A binder for this site has to cover exposed nonpolar patches on a set of helices while accommodating the charged and hydrogen-bonding side chains among them. The target is a SpoOB alpha-helical domain-containing protein from Syntrophomonadaceae, possibly a single domain of it, and the design is a 92-residue minibinder.

Target sequence: MEAKHSMEILRRVRHDFANHLQVVSGYLELGRCQQVKEYIAEIVKDMAEEKKIFEAGLSAKEALYFFEKTLTARELGIILRYKDLEVNSLDLAKLNHKLDEVLNELSDQLKGREEEPVVYLSVHNNEEEITMLFSCTMLAQSLVRISIKE

Starting binder: SPRIDLDSMSPEELVELGEVYVPIVNGGSDAPFMPFLEAVKAAKSPEEAIEELRRLFRRLVPHAERKAKDKRGSRPTRKYYRLVKEDLERLL

Folding the sequences together gives this model.
């Protein structure tokens, strides 16, 4: 089961990579060199933000979870980025229910906008609780704190 | 990049433009679009070549729009296909 799930994520990553090469090739064929530079810069930014997941000292299961959440958020029209992932032995099942709930609420509040909002998430835990800190400058409340009892 | 004006293009340039836009939009097999490309190559006049090329572009617009709206794609990918769709529409 875990291997099949990981393969599905890998297929999505490979599809994104192929799309990026297709787009770069397309811009070059159209003679739009400035757009190539801007496109690559945006991809590099996205990859740098994703790199934080893999530099956070997470287990493989945790890293895949947080990475997959960025893909899920994209389908909701949200660019999810991580500011801090400072966790130890994180209970993903407890986190997942609440995180999905918050992302759906944010999507509802933010729909109809021309530009997709960027939402930064920090996750911290201790023996007593999991704390999520969401920040997005497009919301009336630019900072939202949510705590989950462990 | 210069704007594209079909009326100022040679027959060879019109064929090349069609050959460029098919893979730019489609990403998969070109086979469904090859009859349109062959019609551009076989055109007997510049006006005929332009009309066949416009038929090709009309077939490509929905593909570009689908990709521009596909939220599984990244934001910069969707922006690219939106721009390509707009370019195709200007050429119609």

Every structure and every effect on binding here comes from a computer prediction of the interface, not from measurement.

The binder meets the target through helix 1, helix 4 and the loop before helix 4. Each mutant adds two mutations to the template, the best design so far, which is initially the starting binder. Mutations are always in the binder.

## Mutant 1: Thr77Glu and Tyr81Asn

In helix 4, Thr77 hydrogen-bonds to target Tyr39, while Tyr81 grazes target Gln22 and Val23. With both mutations present, the binder's hold is predicted to loosen greatly. No reliable bound arrangement emerges, so there are no new contacts to explain the loss.

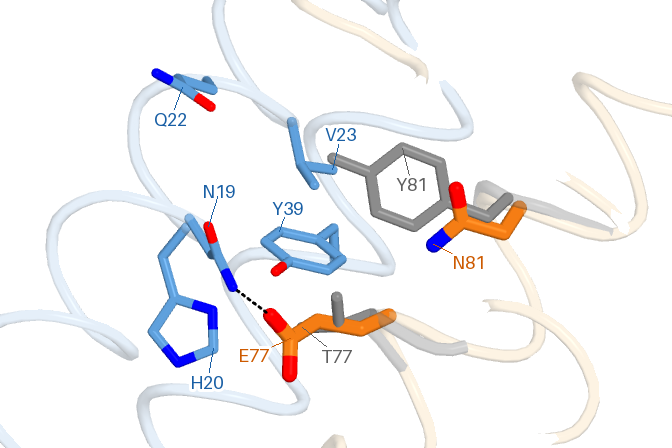
Thr77Glu and Tyr81Asn near target Asn19, Gln22, Val23 and Tyr39, with old side chains gray, new ones orange and target residues blue. Only one of the repeated predictions is pictured each time, with dashes for its possible hydrogen bonds; the description keeps to bonds found in a majority of the models.

## Mutant 2: Pro23Gln and Thr77Leu

Pro23, in helix 1, makes a backbone hydrogen bond with target Gln22, and Thr77 bonds to target Tyr39. The binder bearing these mutations is expected to engage less tightly than the template. Gln23 keeps the backbone bond, but Leu77 has no hydroxyl and simply rests against target Asn19. Losing the Tyr39 bond is a plausible cause.

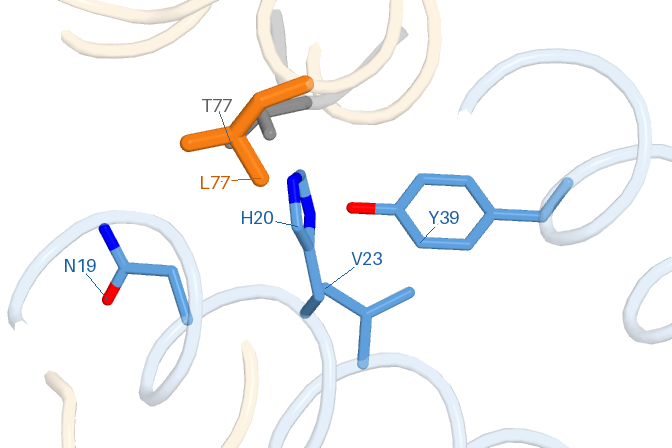
Thr77Leu beside target Asn19, His20, Val23 and Tyr39.

## Mutant 3: Arg72Ile and Pro76Asp

Loop residue Arg72 forms a backbone hydrogen bond with target Arg74 and touches Glu75. Pro76, in helix 4, lies against target Tyr39 and Glu42. After these mutations, predicted affinity is far lower, and the binder's placement is uncertain. Asp76 may be repelled by Glu42, although the loop change could also contribute.

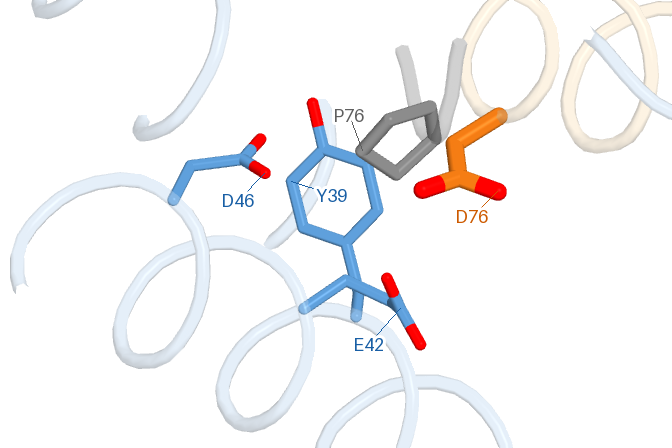
Pro76Asp with target Tyr39, Glu42 and Asp46.

## Mutant 4: Tyr21Ile and Arg78Leu

Tyr21 of helix 1 leans on target Leu30, and Arg78 of helix 4 forms a salt bridge with target Glu116. The modelled interaction suffers badly in this variant, which gives no dependable complex. Leucine cannot pair with a carboxylate, so the missing charge is one suspect.

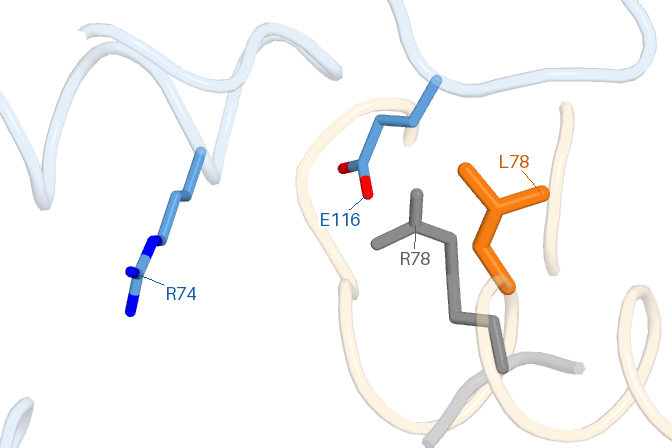
Arg78Leu near target Arg74 and Glu116.

## Mutant 5: Tyr21Trp and Tyr80His

Tyr21 touches target Leu30, while Tyr80 of helix 4 covers target Val23, Gly26 and Tyr27. Provided both mutations are present, the computed hold loosens sharply, and the bound geometry is unresolved. A glycine leaves a hollow on a helix that a large ring can fill. Histidine may fill it poorly, or tryptophan may crowd helix 1.

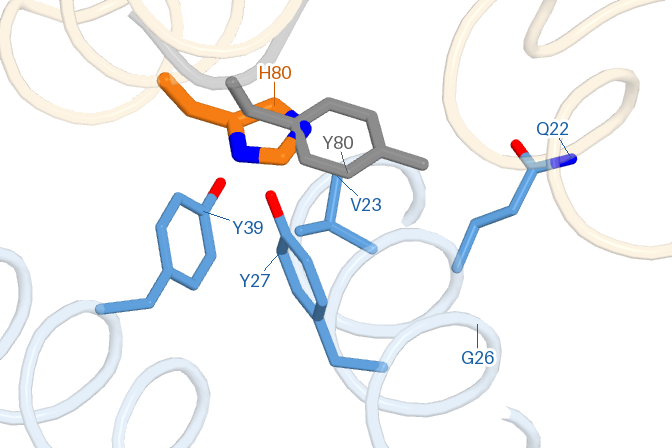
Tyr80His with target Val23, Gly26 and Tyr27.

## Mutant 6: Thr77Asp and Leu83Asp

Thr77 bonds to target Tyr39, and Leu83, farther along helix 4, sits against target Tyr27. The binder bearing both aspartates is predicted to engage less tightly than the template. Yet Asp77 hydrogen-bonds to target Asn19 and Tyr39, and Asp83 to Tyr27, while binder Pro23 loses its bond to target Gln22. The new bonds may not repay that loss, the cost of stripping water from carboxylates, and aspartate's poor fit within helices.

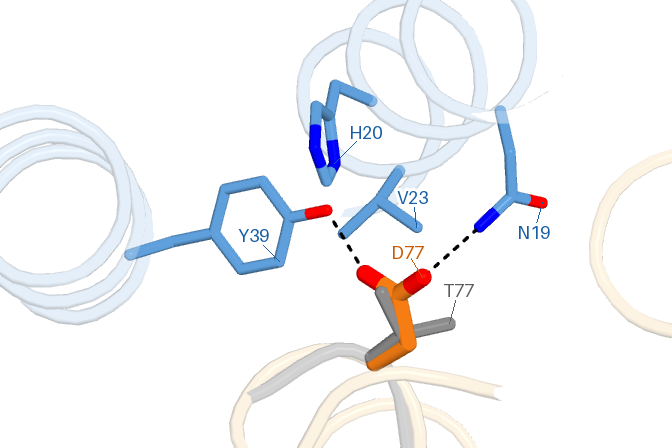
Thr77Asp among target Asn19, His20, Val23 and Tyr39.

## Mutant 7: Gly73Leu and Tyr80Arg

Gly73 in the loop only brushes target Arg74, whereas Tyr80 lies over target Gly26 and its neighbors. After these mutations, computed affinity is much lower, with no trustworthy placement. A flexible, charged arginine is probably a poor substitute for a ring on this largely nonpolar patch.

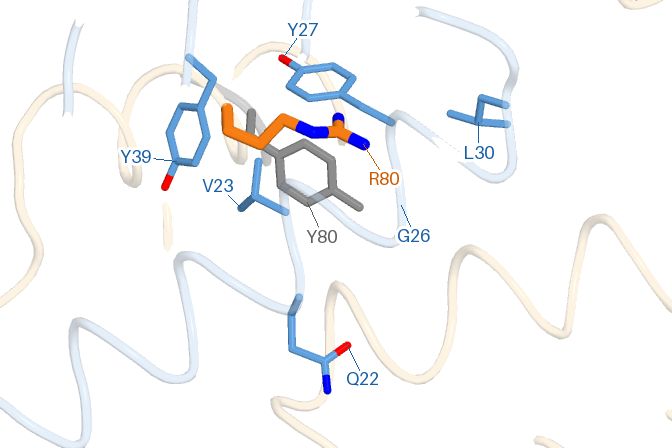
Tyr80Arg near target Val23, Gly26, Tyr27 and Leu30.

## Mutant 8: Pro23Ser and Tyr80Lys

Pro23 supplies the backbone bond to target Gln22, and Tyr80 spans target Val23, Gly26 and Tyr27. The predicted interaction suffers heavily, and the complex is too uncertain to inspect. Serine can in principle keep a backbone bond, as glutamine does, so suspicion falls mainly on the lysine.

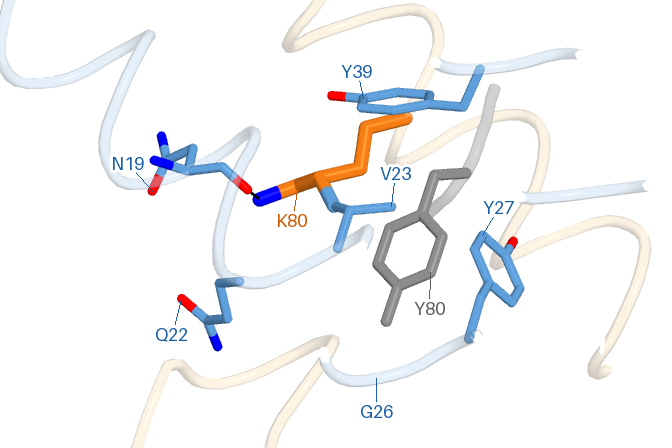
Tyr80Lys beside target Val23, Gly26 and Tyr27.

## Mutant 9: Lys71Tyr and Thr77Ala

Lys71 in the loop touches target Glu75, and Thr77 bonds to target Tyr39. With these mutations in place, the hold is expected to loosen. Tyr71 reaches target Glu75 and Gly77, and binder Tyr81 gains a hydrogen bond to target Asn19, but Ala77 hardly meets the target. The added contacts apparently fail to offset the lost hydroxyl or the lost positive charge near Glu75.

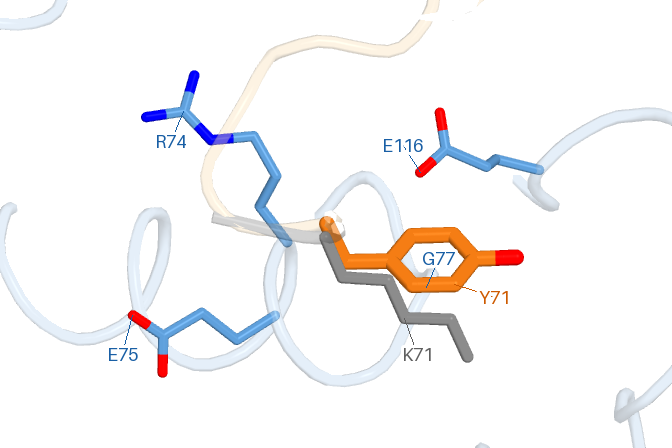
Lys71Tyr with target Arg74, Glu75, Gly77 and Glu116.

## Mutant 10: Arg75Tyr and Arg78Phe

Arg75 of helix 4 pairs with target Glu42 and touches Ile79, though it lies near the like-charged target Arg81. Arg78 pairs with target Glu116. The binder bearing both rings is modelled as engaging far less tightly than the template, still the starting design. Tyr75 touches Ile79 and Glu116, Phe78 scarcely reaches Glu116, and binder Arg72 loses its contacts with target Arg74 and Glu75. Removing both salt bridges and disturbing the loop probably accounts for the drop.

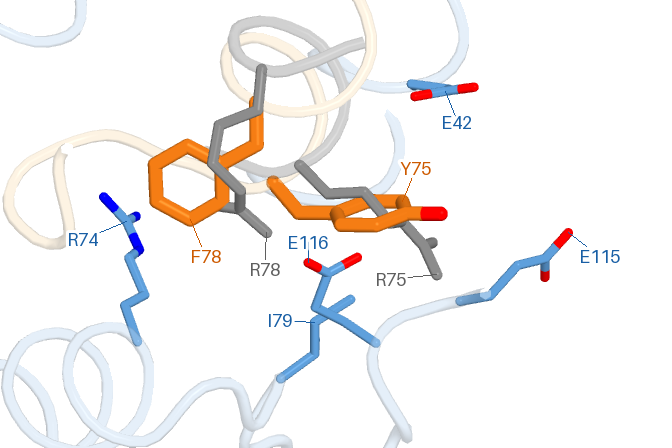
Arg75Tyr and Arg78Phe near target Glu42, Ile79 and Glu116.

## Mutant 11: Pro23Tyr and Ser74Phe

Pro23 has its backbone bond to target Gln22, while loop residue Ser74 only skims target His20 and Arg74. After these mutations, predicted affinity is higher, and this mutant becomes the template. Tyr23 keeps the bond and adds contact with target Ser25. Phe74 nestles among target His20, Tyr39, Glu42, Ile43 and Asp46.

Binder Tyr21 loses its packing on target Leu30, and binder Arg75 its salt bridge to Glu42. Filling the pocket with a ring plausibly outweighs those losses, though the two mutations' shares cannot be separated.

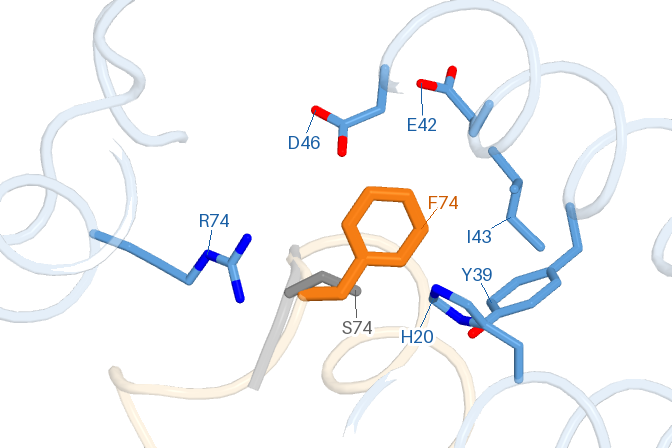
Ser74Phe with target His20, Tyr39, Glu42, Ile43 and Asp46.

## Mutant 12: Phe74Gln and Arg75Lys

Phe74 occupies that pocket, and Arg75 now hydrogen-bonds to the backbone of target Glu116. The computed interaction is essentially unaffected, so the template stays. Gln74 hydrogen-bonds to target His20 and Asp46 and touches target Arg74, while Lys75 makes only glancing contact with target Glu115 and Glu116. The pocket's mixed lining seems to accept polar bonds in place of aromatic packing.

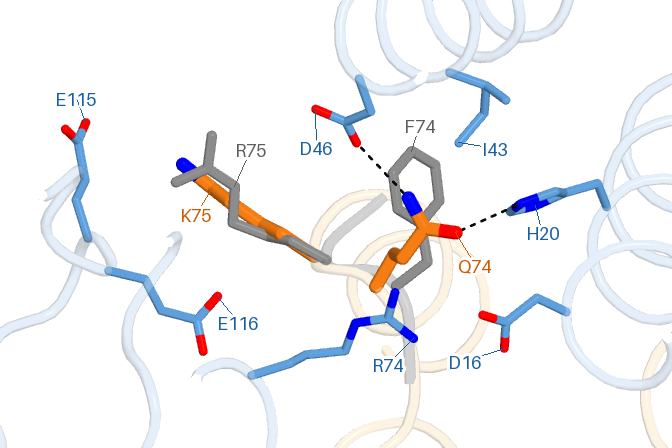
Phe74Gln and Arg75Lys near target His20, Asp46, Arg74 and Glu116.

## Mutant 13: Tyr80Glu and Tyr81Arg

Tyr80 still covers target Val23, Gly26 and Tyr27, and Tyr81 grazes target Gln22. Provided both charges are present, the predicted hold loosens drastically, leaving no credible complex. A negative charge appears no more welcome on this patch than a positive one, although Arg81 may share the blame.

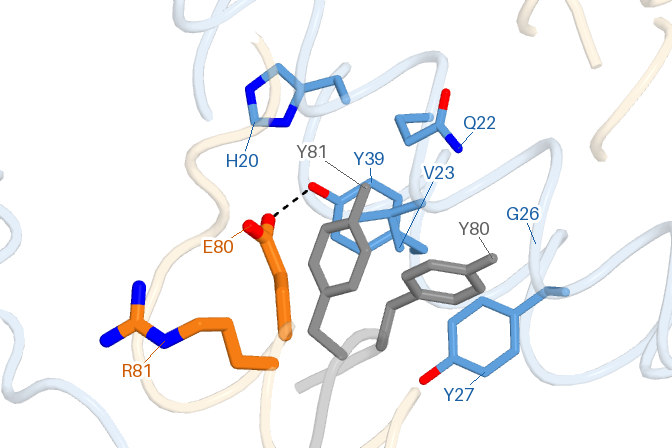
Tyr80Glu and Tyr81Arg with target Gln22, Val23, Gly26 and Tyr27.

## Mutant 14: Arg72Phe and Tyr80Phe

In this template, Arg72 makes backbone hydrogen bonds with target Arg12 and Arg74 and lies against Arg12 and Glu75. Tyr80 covers the target's Gly26 patch. The binder bearing both phenylalanines is expected to engage far less tightly than the template, and it cannot be placed reliably. Since the ring at position 80 survives, either its hydroxyl matters, the Arg72 replacement is costly, or both.

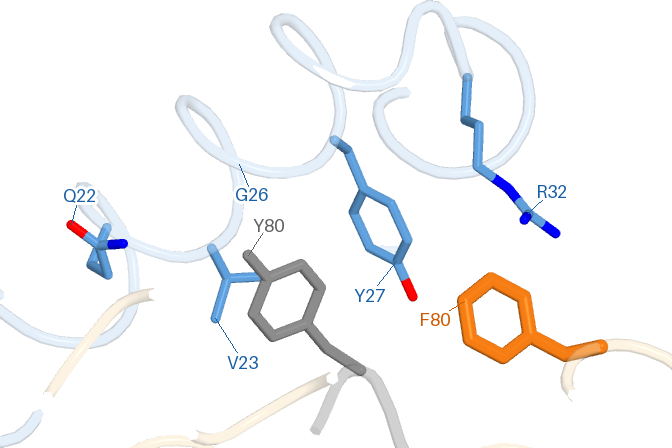
Tyr80Phe, laid onto the earlier design's pose, near target Val23, Gly26, Tyr27 and Arg32.

## Mutant 15: Gly73Phe and Leu83Glu

Gly73 brushes target Arg74, and Leu83 now only skims target Tyr27 and Arg32. After these mutations, modelled affinity is higher, and both pass into the template. Phe73 lies against target His15, and Glu83 hydrogen-bonds to Tyr27. Either may help by turning a marginal contact into a definite one. Asp83 makes the same bond in mutant 6, but glutamate suits a helix better, and here Thr77 is retained.

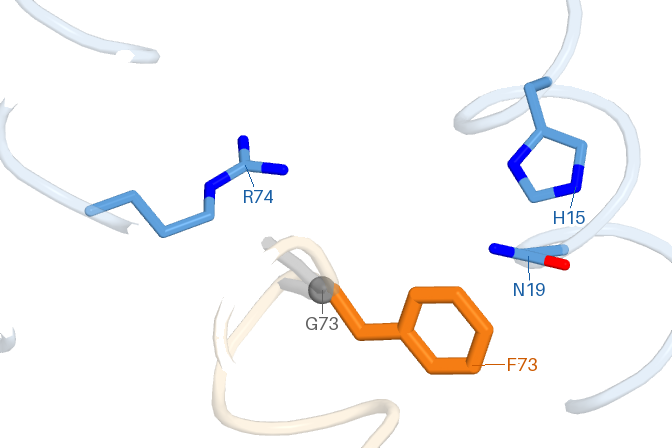
Gly73Phe beside target His15, Asn19 and Arg74.

## Mutant 16: Ile24Ala and Arg75Gln

Ile24 of helix 1 has a backbone hydrogen bond with target Gln22 and touches Glu29 and Leu30. Arg75 now rests against target Glu116. The predicted interaction benefits, and both mutations are kept. Ala24 retains the Gln22 and Leu30 contacts, and Gln75 still touches Glu116.

Binder Val20 gains contact with target Glu29 and Leu30, while binder Tyr23 trades a hydrogen bond to target Ser25 for packing on Gly26. The smaller alanine may let helix 1 settle closer, and glutamine removes a charge that no longer forms a salt bridge.

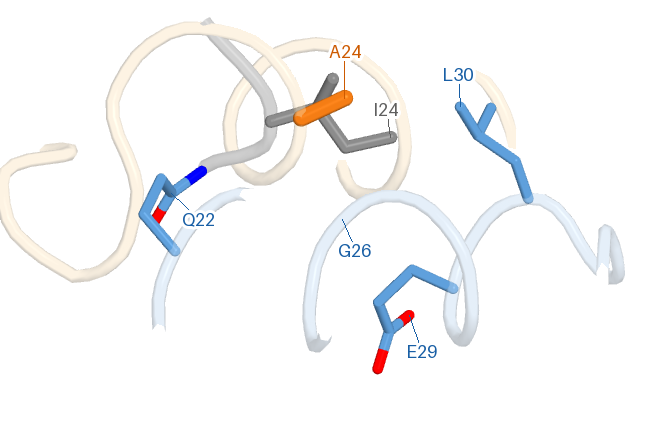
Ile24Ala with target Gln22, Gly26, Glu29 and Leu30.

## What this target wants

Mutant 16 is the best design overall, with a confidently modelled interface and far better predicted binding than the start. It carries Pro23Tyr, Ile24Ala, Gly73Phe, Ser74Phe, Arg75Gln and Leu83Glu.

Final binder: SPRIDLDSMSPEELVELGEVYVYAVNGGSDAPFMPFLEAVKAAKSPEEAIEELRRLFRRLVPHAERKAKDKRFFQPTRKYYREVKEDLERLL

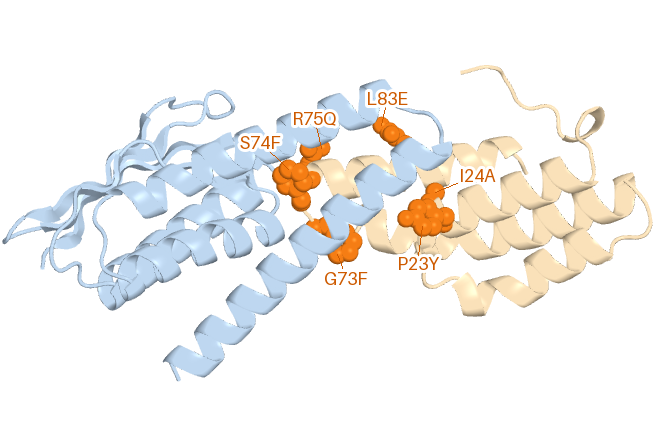
The final complex, with the target pale blue, the binder pale orange and side chains that differ from the start as orange spheres.

Because mutations come in pairs, each position's preference is an inference. In helix 4, the predictions favor Tyr80 over the target's Gly26 patch, Pro76 and a hydrogen-bonding Thr77 against target Tyr39, and a positive Arg78 opposite target Glu116. Glu83 bonds to target Tyr27, and Asp87, never varied, pairs with target Arg32. Position 75 can do without a charge.

In the loop, they favor keeping Arg72, placing a ring at 73 against target His15, and filling the target's His20 pocket from position 74 with phenylalanine or a hydrogen-bonding glutamine. In helix 1, they favor an aromatic residue at 23 and a small one at 24, with backbone bonds to target Gln22 intact and Val20 and Tyr21 against target Leu30.

The predictions argue against replacing Tyr80, giving up Thr77, putting an acid at 76, or exchanging Arg72 or Arg78 for a nonpolar side chain. They mostly reward extending lightly engaged positions toward uncovered target surface while these anchors stay in place.